# Side-chain replacements in a minibinder against a bacterial deaminase

The surface covered by this binder lay on a bacterial reactive intermediate/imine deaminase. It consisted of a helix bearing alanines and charged residues, together with neighbouring loops and strands.

Target sequence: MNEPDTRAPIEYFPGGRPGSPFSRAVRVGDTLYLSGQIGNRADGTKADDLAGQTRQTMENIKAELAAFGLGMDAIFKCTVMLADMDQWRDFNAVYLEYFAPDRLPARSAFGADKLVGGALTEVECCAYMPGNNA

Starting minibinder, 74 residues with three helices: QLPPFTEADEERADELVREAAKLKKKAGGDSSKMSPEDRKAYMENAKNYLRSSLPQYAEESIATFERIEEERLQ

Here is the predicted structure of the unmutated complex.
């Protein structure tokens, strides 16, 4: 490969704001690790209920992936955090709209005492992002 | 202050991403195999989607997208 020695093994994509304590994404080889997303709208507000927050969370993930030229079909793993695990079925009803049934990502889902900003859900995804030499 | 994301903005964003996805599917999921005309449309739709969906980070997201897509040609 004529350029392997000029390519960093780990590439960090900034969080968009100066002083953010995390990257928006980190690429390691052919895997893109996205930071977790919550259901913030562009104006900083969130829907009042889990279904609305889940929809916005998944839309935020979709937009983040688009910045890397990827669609939702590139996701192979999700980690799901819920403020209330009793809402697991309500979460799934929206979440499943974003994936083909024969290509569901691997998944862990669990309850968390508090999520940032009082969010009802947070979703962290990994996506396949092959290099230009793959 | 960023303007509110309206229902019309959401419908526009959905249309843009669907059009970009159709072009990518036509190329077998590989944007490097697009015709020059299809690639131009793909890039325009994807960039407009990013402006609509990530307005506070649009410039950075578009720069990242352009770099990533250019790398795919090489």
């Amino acid at each position: 490969m004529n350029e392997p020695d000029t390519r960093a093994p780990i590439e960090y994509f900034p969080g968009g704001r100066p002083g953010s304590p995390f990257s928006r994404a980190v690429r390691v080889g052919d895997t893109l690790y996205l930071s977790g997303q919550i259901g913030n709208r562009a104006d900083g507000t969130k829907a009042d209920d889990l279904a609305g927050q889940t929809r916005q969370t998944m839309e935020n993930i979709k937009a983040e992936l688009a910045a890397f030229g990827l669609g939702m079909d590139a996701i192979f793993k999700c980690t799901v955090m819920l403020a209330d695990m009793d809402q697991w079925r309500d979460f799934n009803a929206v979440y499943l709209e974003y994936f083909a049934p024969d290509r569901l990502p691997a998944r862990s889902a669990f309850g968390a005492d508090k999520l940032v900003g009082g969010a009802l859900t947070e979703v962290e995804c990994c996506a396949y992002m092959p290099g230009n030499n793959a | 202050q960023l303007p509110p994301f309206t229902e019309a903005d959401e419908e526009r964003a959905d249309e843009l991403v669907r059009e970009a996805a159709k072009l990518k599917k036509k190329a077998g999921g590989d944007s490097s195999k697009m015709s020059p005309e299809d690639r131009k449309a793909y890039m325009e739709n994807a960039k407009n989607y990013l402006r609509s969906s990530l307005p506070q980070y649009a410039e950075e997201s578009i720069a990242t997208f352009e770099r990533i897509e250019e790398e795919r040609l090489q």

All structures and binding changes were predicted by a computational model, and none was measured. Each mutant was built from, and compared with, the best design so far, called the template.

## Leu54Val/Gln74Met

Binder loop residue Leu54 rested against target Ala63, while the terminal Gln74 grazed target Asn132. Predicted affinity after these replacements stood about level with that of the template, which was kept.

The shorter Val54 scarcely reached target Ala63, and Met74 had no steady partner. A new contact between binder Gln56 and target Ala42 may have offset these losses.

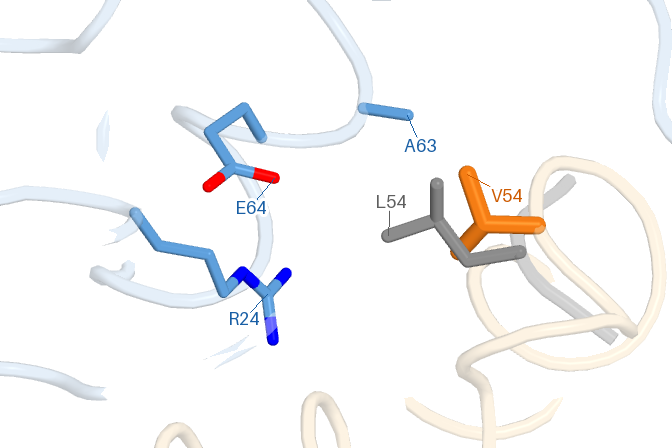
Leu54Val, with the old side chain gray, the new one orange, and target Arg24, Ala63 and Glu64 blue. In every panel, a dashed line is a polar contact in that particular model; the description keeps to bonds found in a majority of the models.

## Leu50Tyr/Glu69Ile

Leu50, in binder helix 2, covered target Ala66 and Ala67, and Glu69, in helix 3, brushed target Gly69. Following the replacements, the modelled complex was less stable, and the template stayed.

The mutant could not be placed reliably on the target. Alanines allow a helix to approach closely, so tyrosine may have been too bulky, although its effect was not isolated.

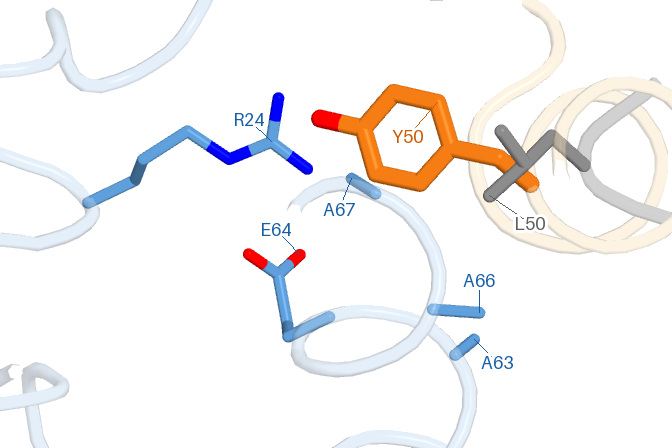
Leu50Tyr overlaid on the template's pose, near target Ala63, Ala66 and Ala67.

## Lys24His/Arg72Val

Binder Lys24 (helix 1) and Arg72 (helix 3) hydrogen-bonded to the target backbone at Gly69 and Phe68, respectively. Replacing them pushed predicted binding downward, and both were retained.

No dependable binding geometry emerged. Lysine and arginine carry hydrogen-bond donors on long, flexible chains, whereas histidine probably fell short and valine's side chain has no donor.

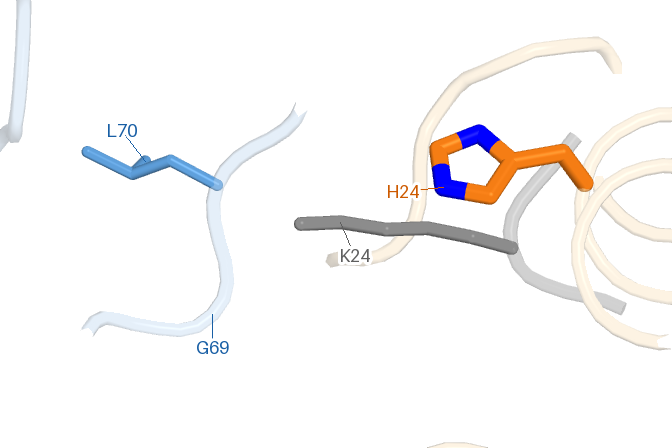
Lys24His overlaid on the template's pose, near target Gly69 and Leu70.

## Val17Tyr/Ser53Met

Binder Val17 (helix 1) only just reached target Lys62, and Ser53 (helix 2) skimmed target Ala63. Relative to the template, this pair greatly strengthened the predicted association, and the mutant became the new template.

Tyr17 lay against target Lys62, Met53 spanned target Glu59 and Ala63, and binder Phe5 gained packing and a backbone hydrogen bond with target Asp43. Even charged residues offer nonpolar stems, which the larger side chains probably covered. Their separate contributions remained unknown.

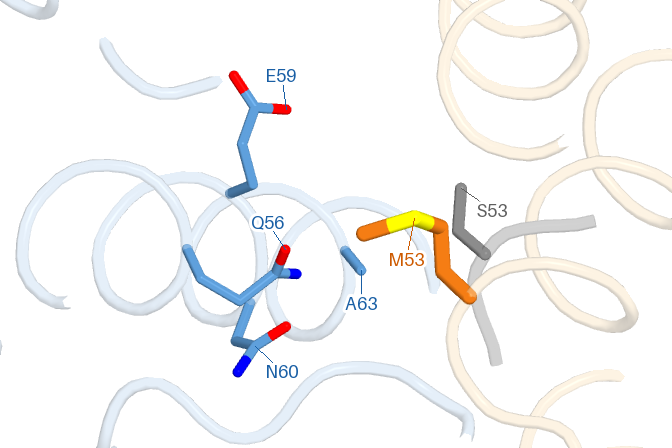
Ser53Met beside target Gln56, Glu59, Asn60 and Ala63.

## Pro3Arg/Ser52Ile

Pro3, in the binder's opening loop, lightly touched target Asp43, as Ser52 in helix 2 did target Ala42. The replacements improved predicted affinity and were both carried forward.

Arg3 and Ile52 made the same marginal contacts, which left the gain unexplained. Longer-range attraction between Arg3 and the target aspartate was one possibility.

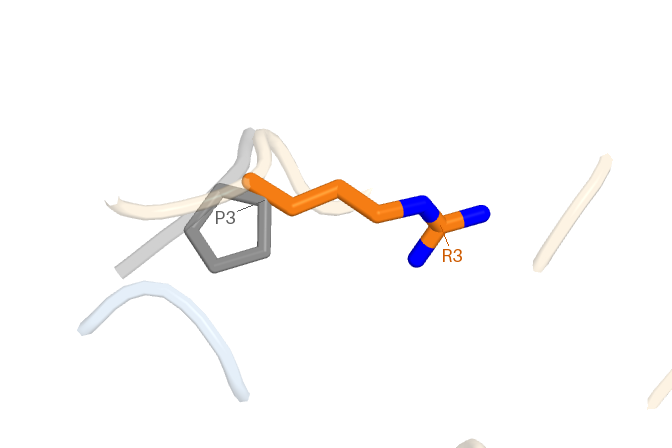
Pro3Arg, with no target residue near enough to be drawn.

## Leu2Tyr/Tyr17Gln

Binder loop residue Leu2 leaned on target Asp43, and Tyr17 on target Lys62. The computed verdict on this pair was a large loss, so the template stood.

Tyr2 kept its partner, and Gln17 hydrogen-bonded to target Lys62. Binder Leu54 gained target Glu64, but Phe5 lost target Arg41 and Met53 lost target Glu59. A hydrogen bond, for which water competes, may have been a poor substitute for ring packing.

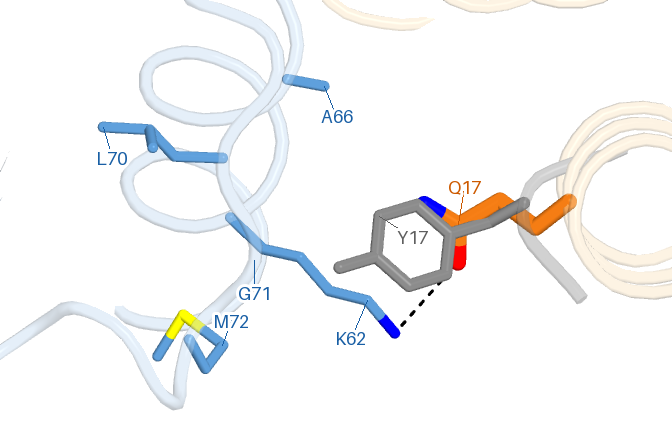
Tyr17Gln beside target Lys62, Ala66 and Met72.

## Pro55Phe/Ile68Phe

Binder loop residue Pro55 sat against target Ala42, and Ile68, in helix 3, against target Met129. Predicted affinity after these replacements stood far below that of the template, and neither was adopted.

The mutant's placement was uncertain. Either ring could have crowded the interface, and removing proline could have loosened the binder loop.

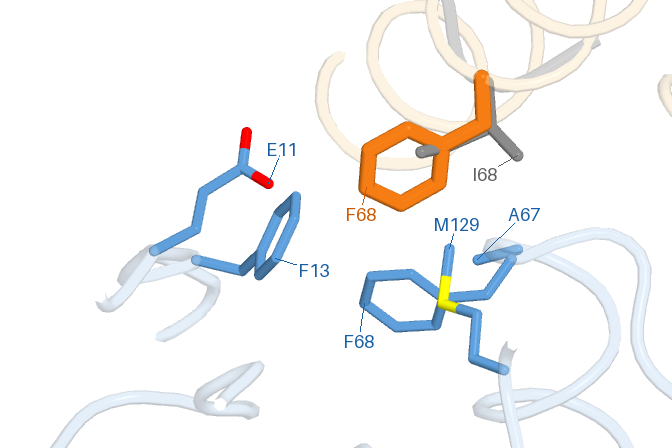
Ile68Phe overlaid on the template's pose, near target Phe13, Phe68 and Met129.

## Pro4Tyr/Tyr49Lys

Binder loop residue Pro4 grazed target Asp43. Tyr49, in helix 2, covered target Ala63 and Ala66 and hydrogen-bonded to the Ala63 backbone. Following the replacements, the modelled complex was far less stable, and the template stayed.

No reliable arrangement was found. Lysine plausibly suited the alanine patch poorly, bringing a charge where a broad ring had been, though Tyr4 may have contributed.

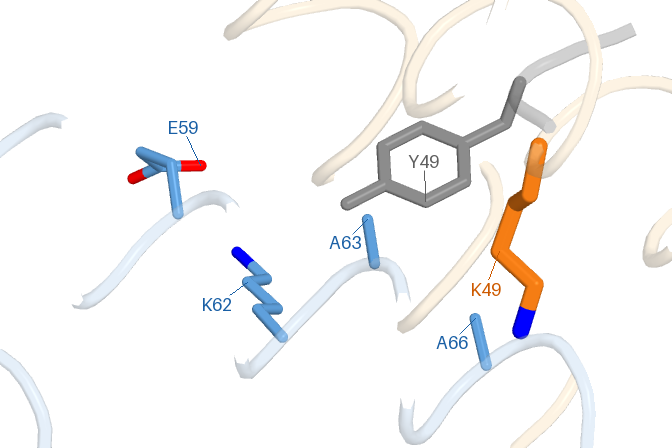
Tyr49Lys with target Glu59, Lys62, Ala63 and Ala66.

## Tyr17Trp/Glu71Leu

Binder Tyr17 lay along target Lys62, while Glu71, in helix 3, brushed target Asn132. This pair pushed predicted binding downward and was set aside.

Trp17 still met target Lys62, Leu71 skimmed target Asn132 and Asn133, and binder Leu54 gained target Glu64. These contacts did not explain the decline, but the larger ring may have fitted less well.

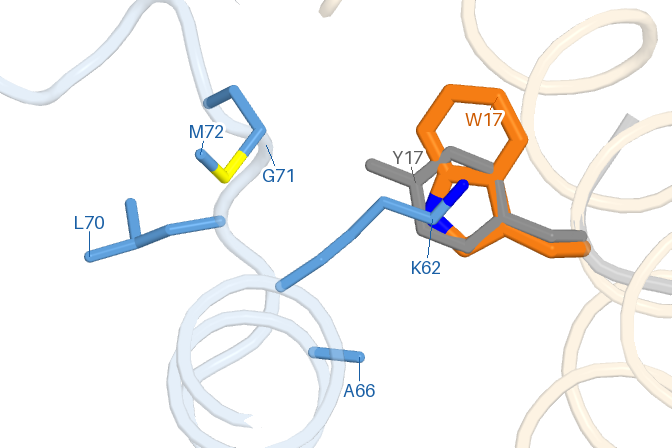
Tyr17Trp beside target Lys62, Ala66 and Met72.

## Phe5Met/Tyr57Gln

Binder Phe5 lay across target Arg41, Ala42 and Asp43, with a backbone hydrogen bond to the last. Tyr57, in another binder loop, rested on target Gly16. The replacements did not appreciably alter the predicted association, and the template was kept.

Gln57 preserved the glycine contact, while Met5 had no steady partner. Binder Ile68 gained target Phe13, but Met53 lost target Glu59 and Arg72 lost target Gly69. Neither original ring seemed essential, a reminder that visible contacts need not contribute much.

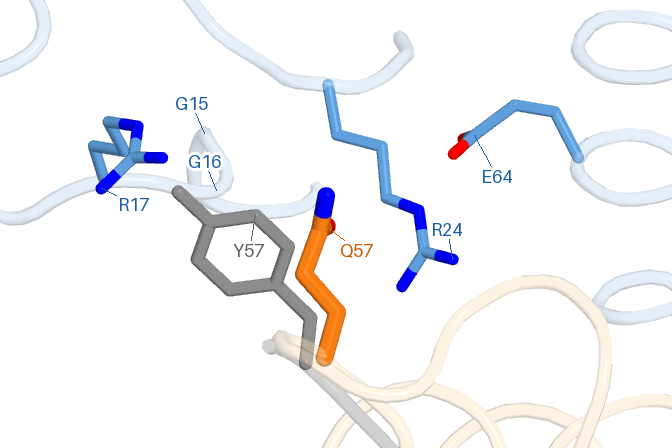
Tyr57Gln beside target Gly15, Gly16, Arg17 and Arg24.

## Tyr17Arg/Tyr57Met

Binder Tyr17 and Tyr57 contacted target Lys62 and Gly16, respectively. Replacing them sharply weakened predicted affinity, so both stayed.

The mutant had no trustworthy docked structure. Since position 57 had tolerated glutamine, suspicion fell on Arg17, whose positive charge would have faced the target lysine.

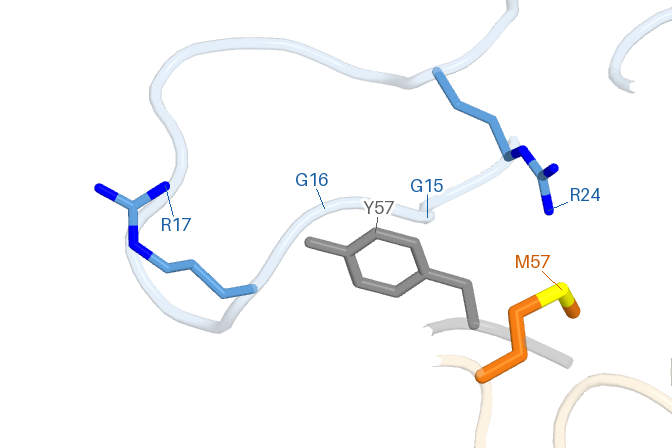
Tyr57Met overlaid on the template's pose, near target Gly15, Gly16, Arg17 and Arg24.

## Glu10Asn/Tyr49Lys

Binder Glu10, in helix 1, scarcely reached target Gln56, whereas Tyr49 engaged target Ala63 and Ala66. The computed verdict was a large loss, and the template stood.

New contacts could not be assigned with confidence. Tyr49Lys had now fared badly with different companions, making it the likelier cause.

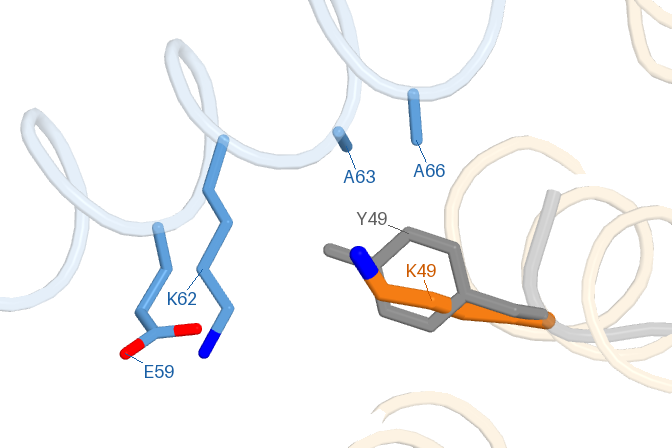
Tyr49Lys overlaid on the template's pose, near target Lys62, Ala63 and Ala66.

## Pro55Tyr/Arg72Met

Binder Pro55 met target Ala42. Arg72 hydrogen-bonded to the backbone of target Phe68 and lay against target Gly69 and Asn132. Predicted affinity after the replacements stood far below that of the template, which was retained.

The binding geometry was unresolved. Methionine could not supply arginine's hydrogen bond, and an aromatic residue at 55 may again have disturbed the loop.

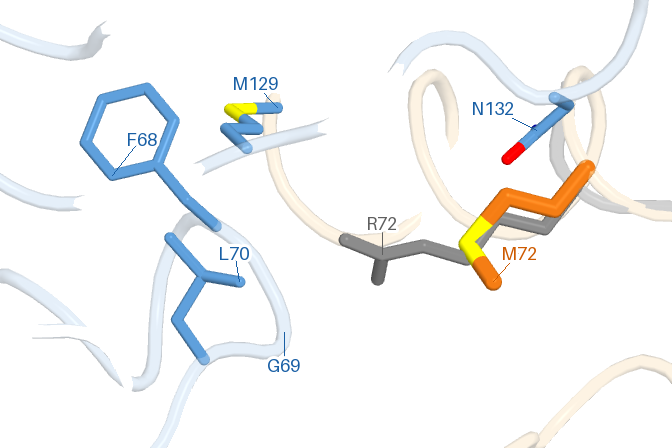
Arg72Met overlaid on the template's pose, near target Phe68, Gly69 and Asn132.

## Tyr49Lys/Ser61Val

Binder Tyr49 covered target Ala63 and Ala66, and Ser61, in helix 3, hydrogen-bonded to target Arg24. Following these replacements, the modelled complex was much less stable, and neither was kept.

No convincing placement emerged. Valine lacked serine's hydroxyl, but the recurring Tyr49Lys might have accounted for the loss by itself.

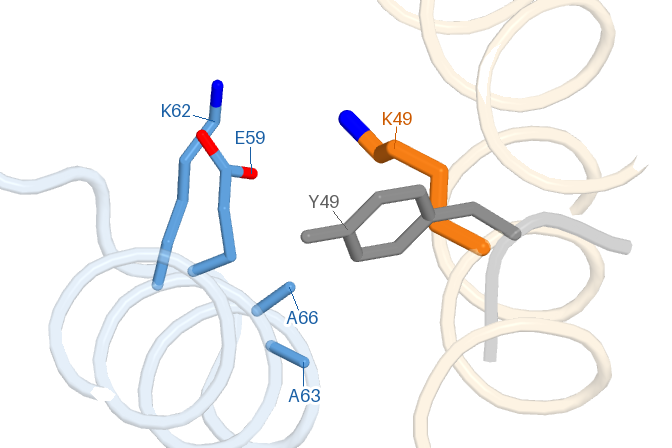
Tyr49Lys overlaid on the template's pose, beside target Glu59, Ala63 and Ala66.

## Tyr49Met/Tyr57Phe

Binder Tyr49 joined packing on the target alanines to a backbone hydrogen bond, while Tyr57 touched target Gly16. This pair pushed predicted binding steeply downward, leaving the template in place.

Met49 kept only the packing against target Ala63, and binder Leu50 also lost target Ala66. Phe57 spread over target Gly15, Gly16 and Arg24, and Leu54 gained target Glu64, without making up the difference. Hydrophobicity alone therefore seemed insufficient at position 49.

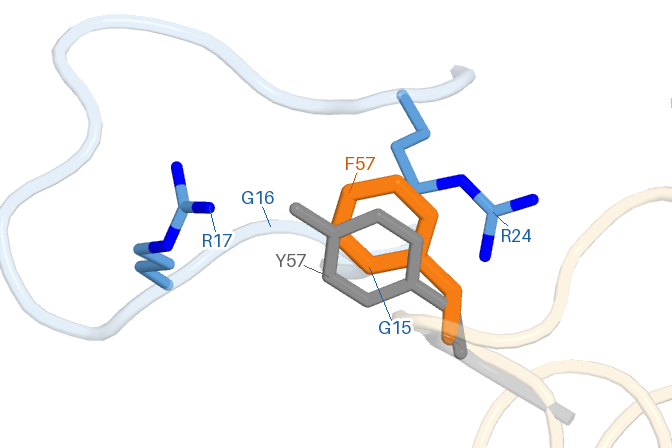
Tyr57Phe beside target Gly15, Gly16, Arg17 and Arg24.

## Ile68Asn/Leu73Thr

In binder helix 3, Ile68 pressed against target Met129, while Leu73 had no steady target partner. Relative to the template, the replacements greatly weakened the predicted association and were dropped.

Asn68 merely brushed target Ala67, Phe68 and Met129, and binder Arg72 lost target Gly69. A polar amide probably suited this nonpolar patch poorly, though threonine could also have weakened the helix.

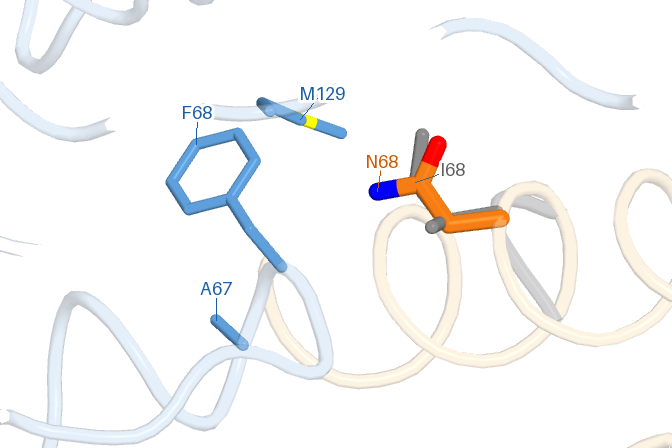
Ile68Asn beside target Ala67, Phe68 and Met129.

## Leu50Val/Met53Val

In binder helix 2, Leu50 covered target Ala66 and Ala67, and Met53 bridged target Glu59 and Ala63. The replacements lowered predicted affinity, and the template stayed.

Val50 only grazed target Ala67, and Val53 kept just target Ala63. Binder Phe5 lost target Arg41 and its hydrogen bond to target Asp43. Valine probably lacked the necessary reach, and its branching is also less favorable in helices.

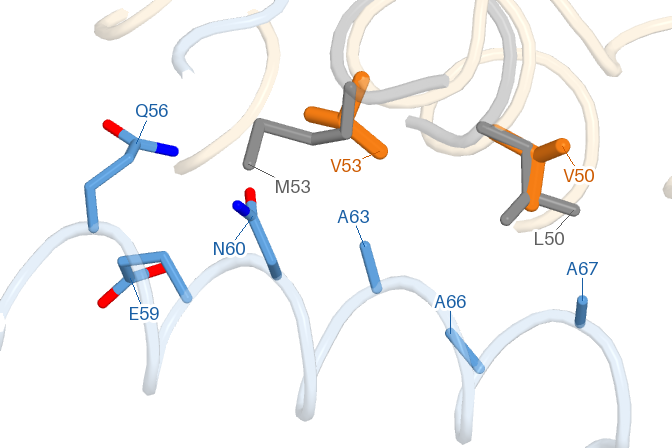
Leu50Val/Met53Val beside target Glu59, Ala63, Ala66 and Ala67.

## Val17Tyr/Ser53Met/Pro3Arg/Ser52Ile and the target's preferences

The best design carried these four replacements and ranked far above the start in predicted binding, with a confidently modelled interface.

Final sequence: QLRPFTEADEERADELYREAAKLKKKAGGDSSKMSPEDRKAYMENAKNYLRIMLPQYAEESIATFERIEEERLQ

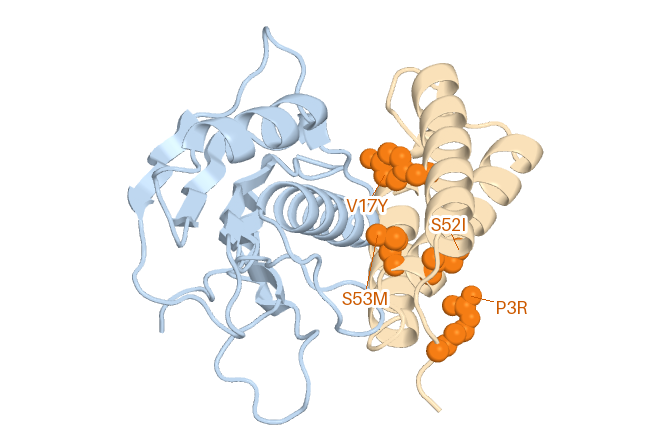
The final complex, with the target pale blue, the binder pale orange and side chains that differ from the start as orange spheres.

The predictions favored close coverage of the target helix by binder Tyr49, Leu50 and Met53 over its alanines, and by Tyr17 along target Lys62. Position 49 appeared to need both a ring and a hydrogen-bond donor, and positions 50 and 53 nonpolar chains longer than valine. Further along, the favored design placed aliphatic Ile68 against target Met129, with the long donors Lys24 and Arg72 reaching the target backbone. It also held Pro55 and the Arg3/Ile52 pair, whereas binder positions 5, 54 and 57 each tolerated a replacement.

Because replacements came in pairs, these assignments remained inferences. The predictions argued against lysine or methionine at binder position 49, glutamine, arginine or tryptophan at 17, aromatic rings at 50, 55 or 68, a polar amide at 68, and removal of the long donors at 24 and 72.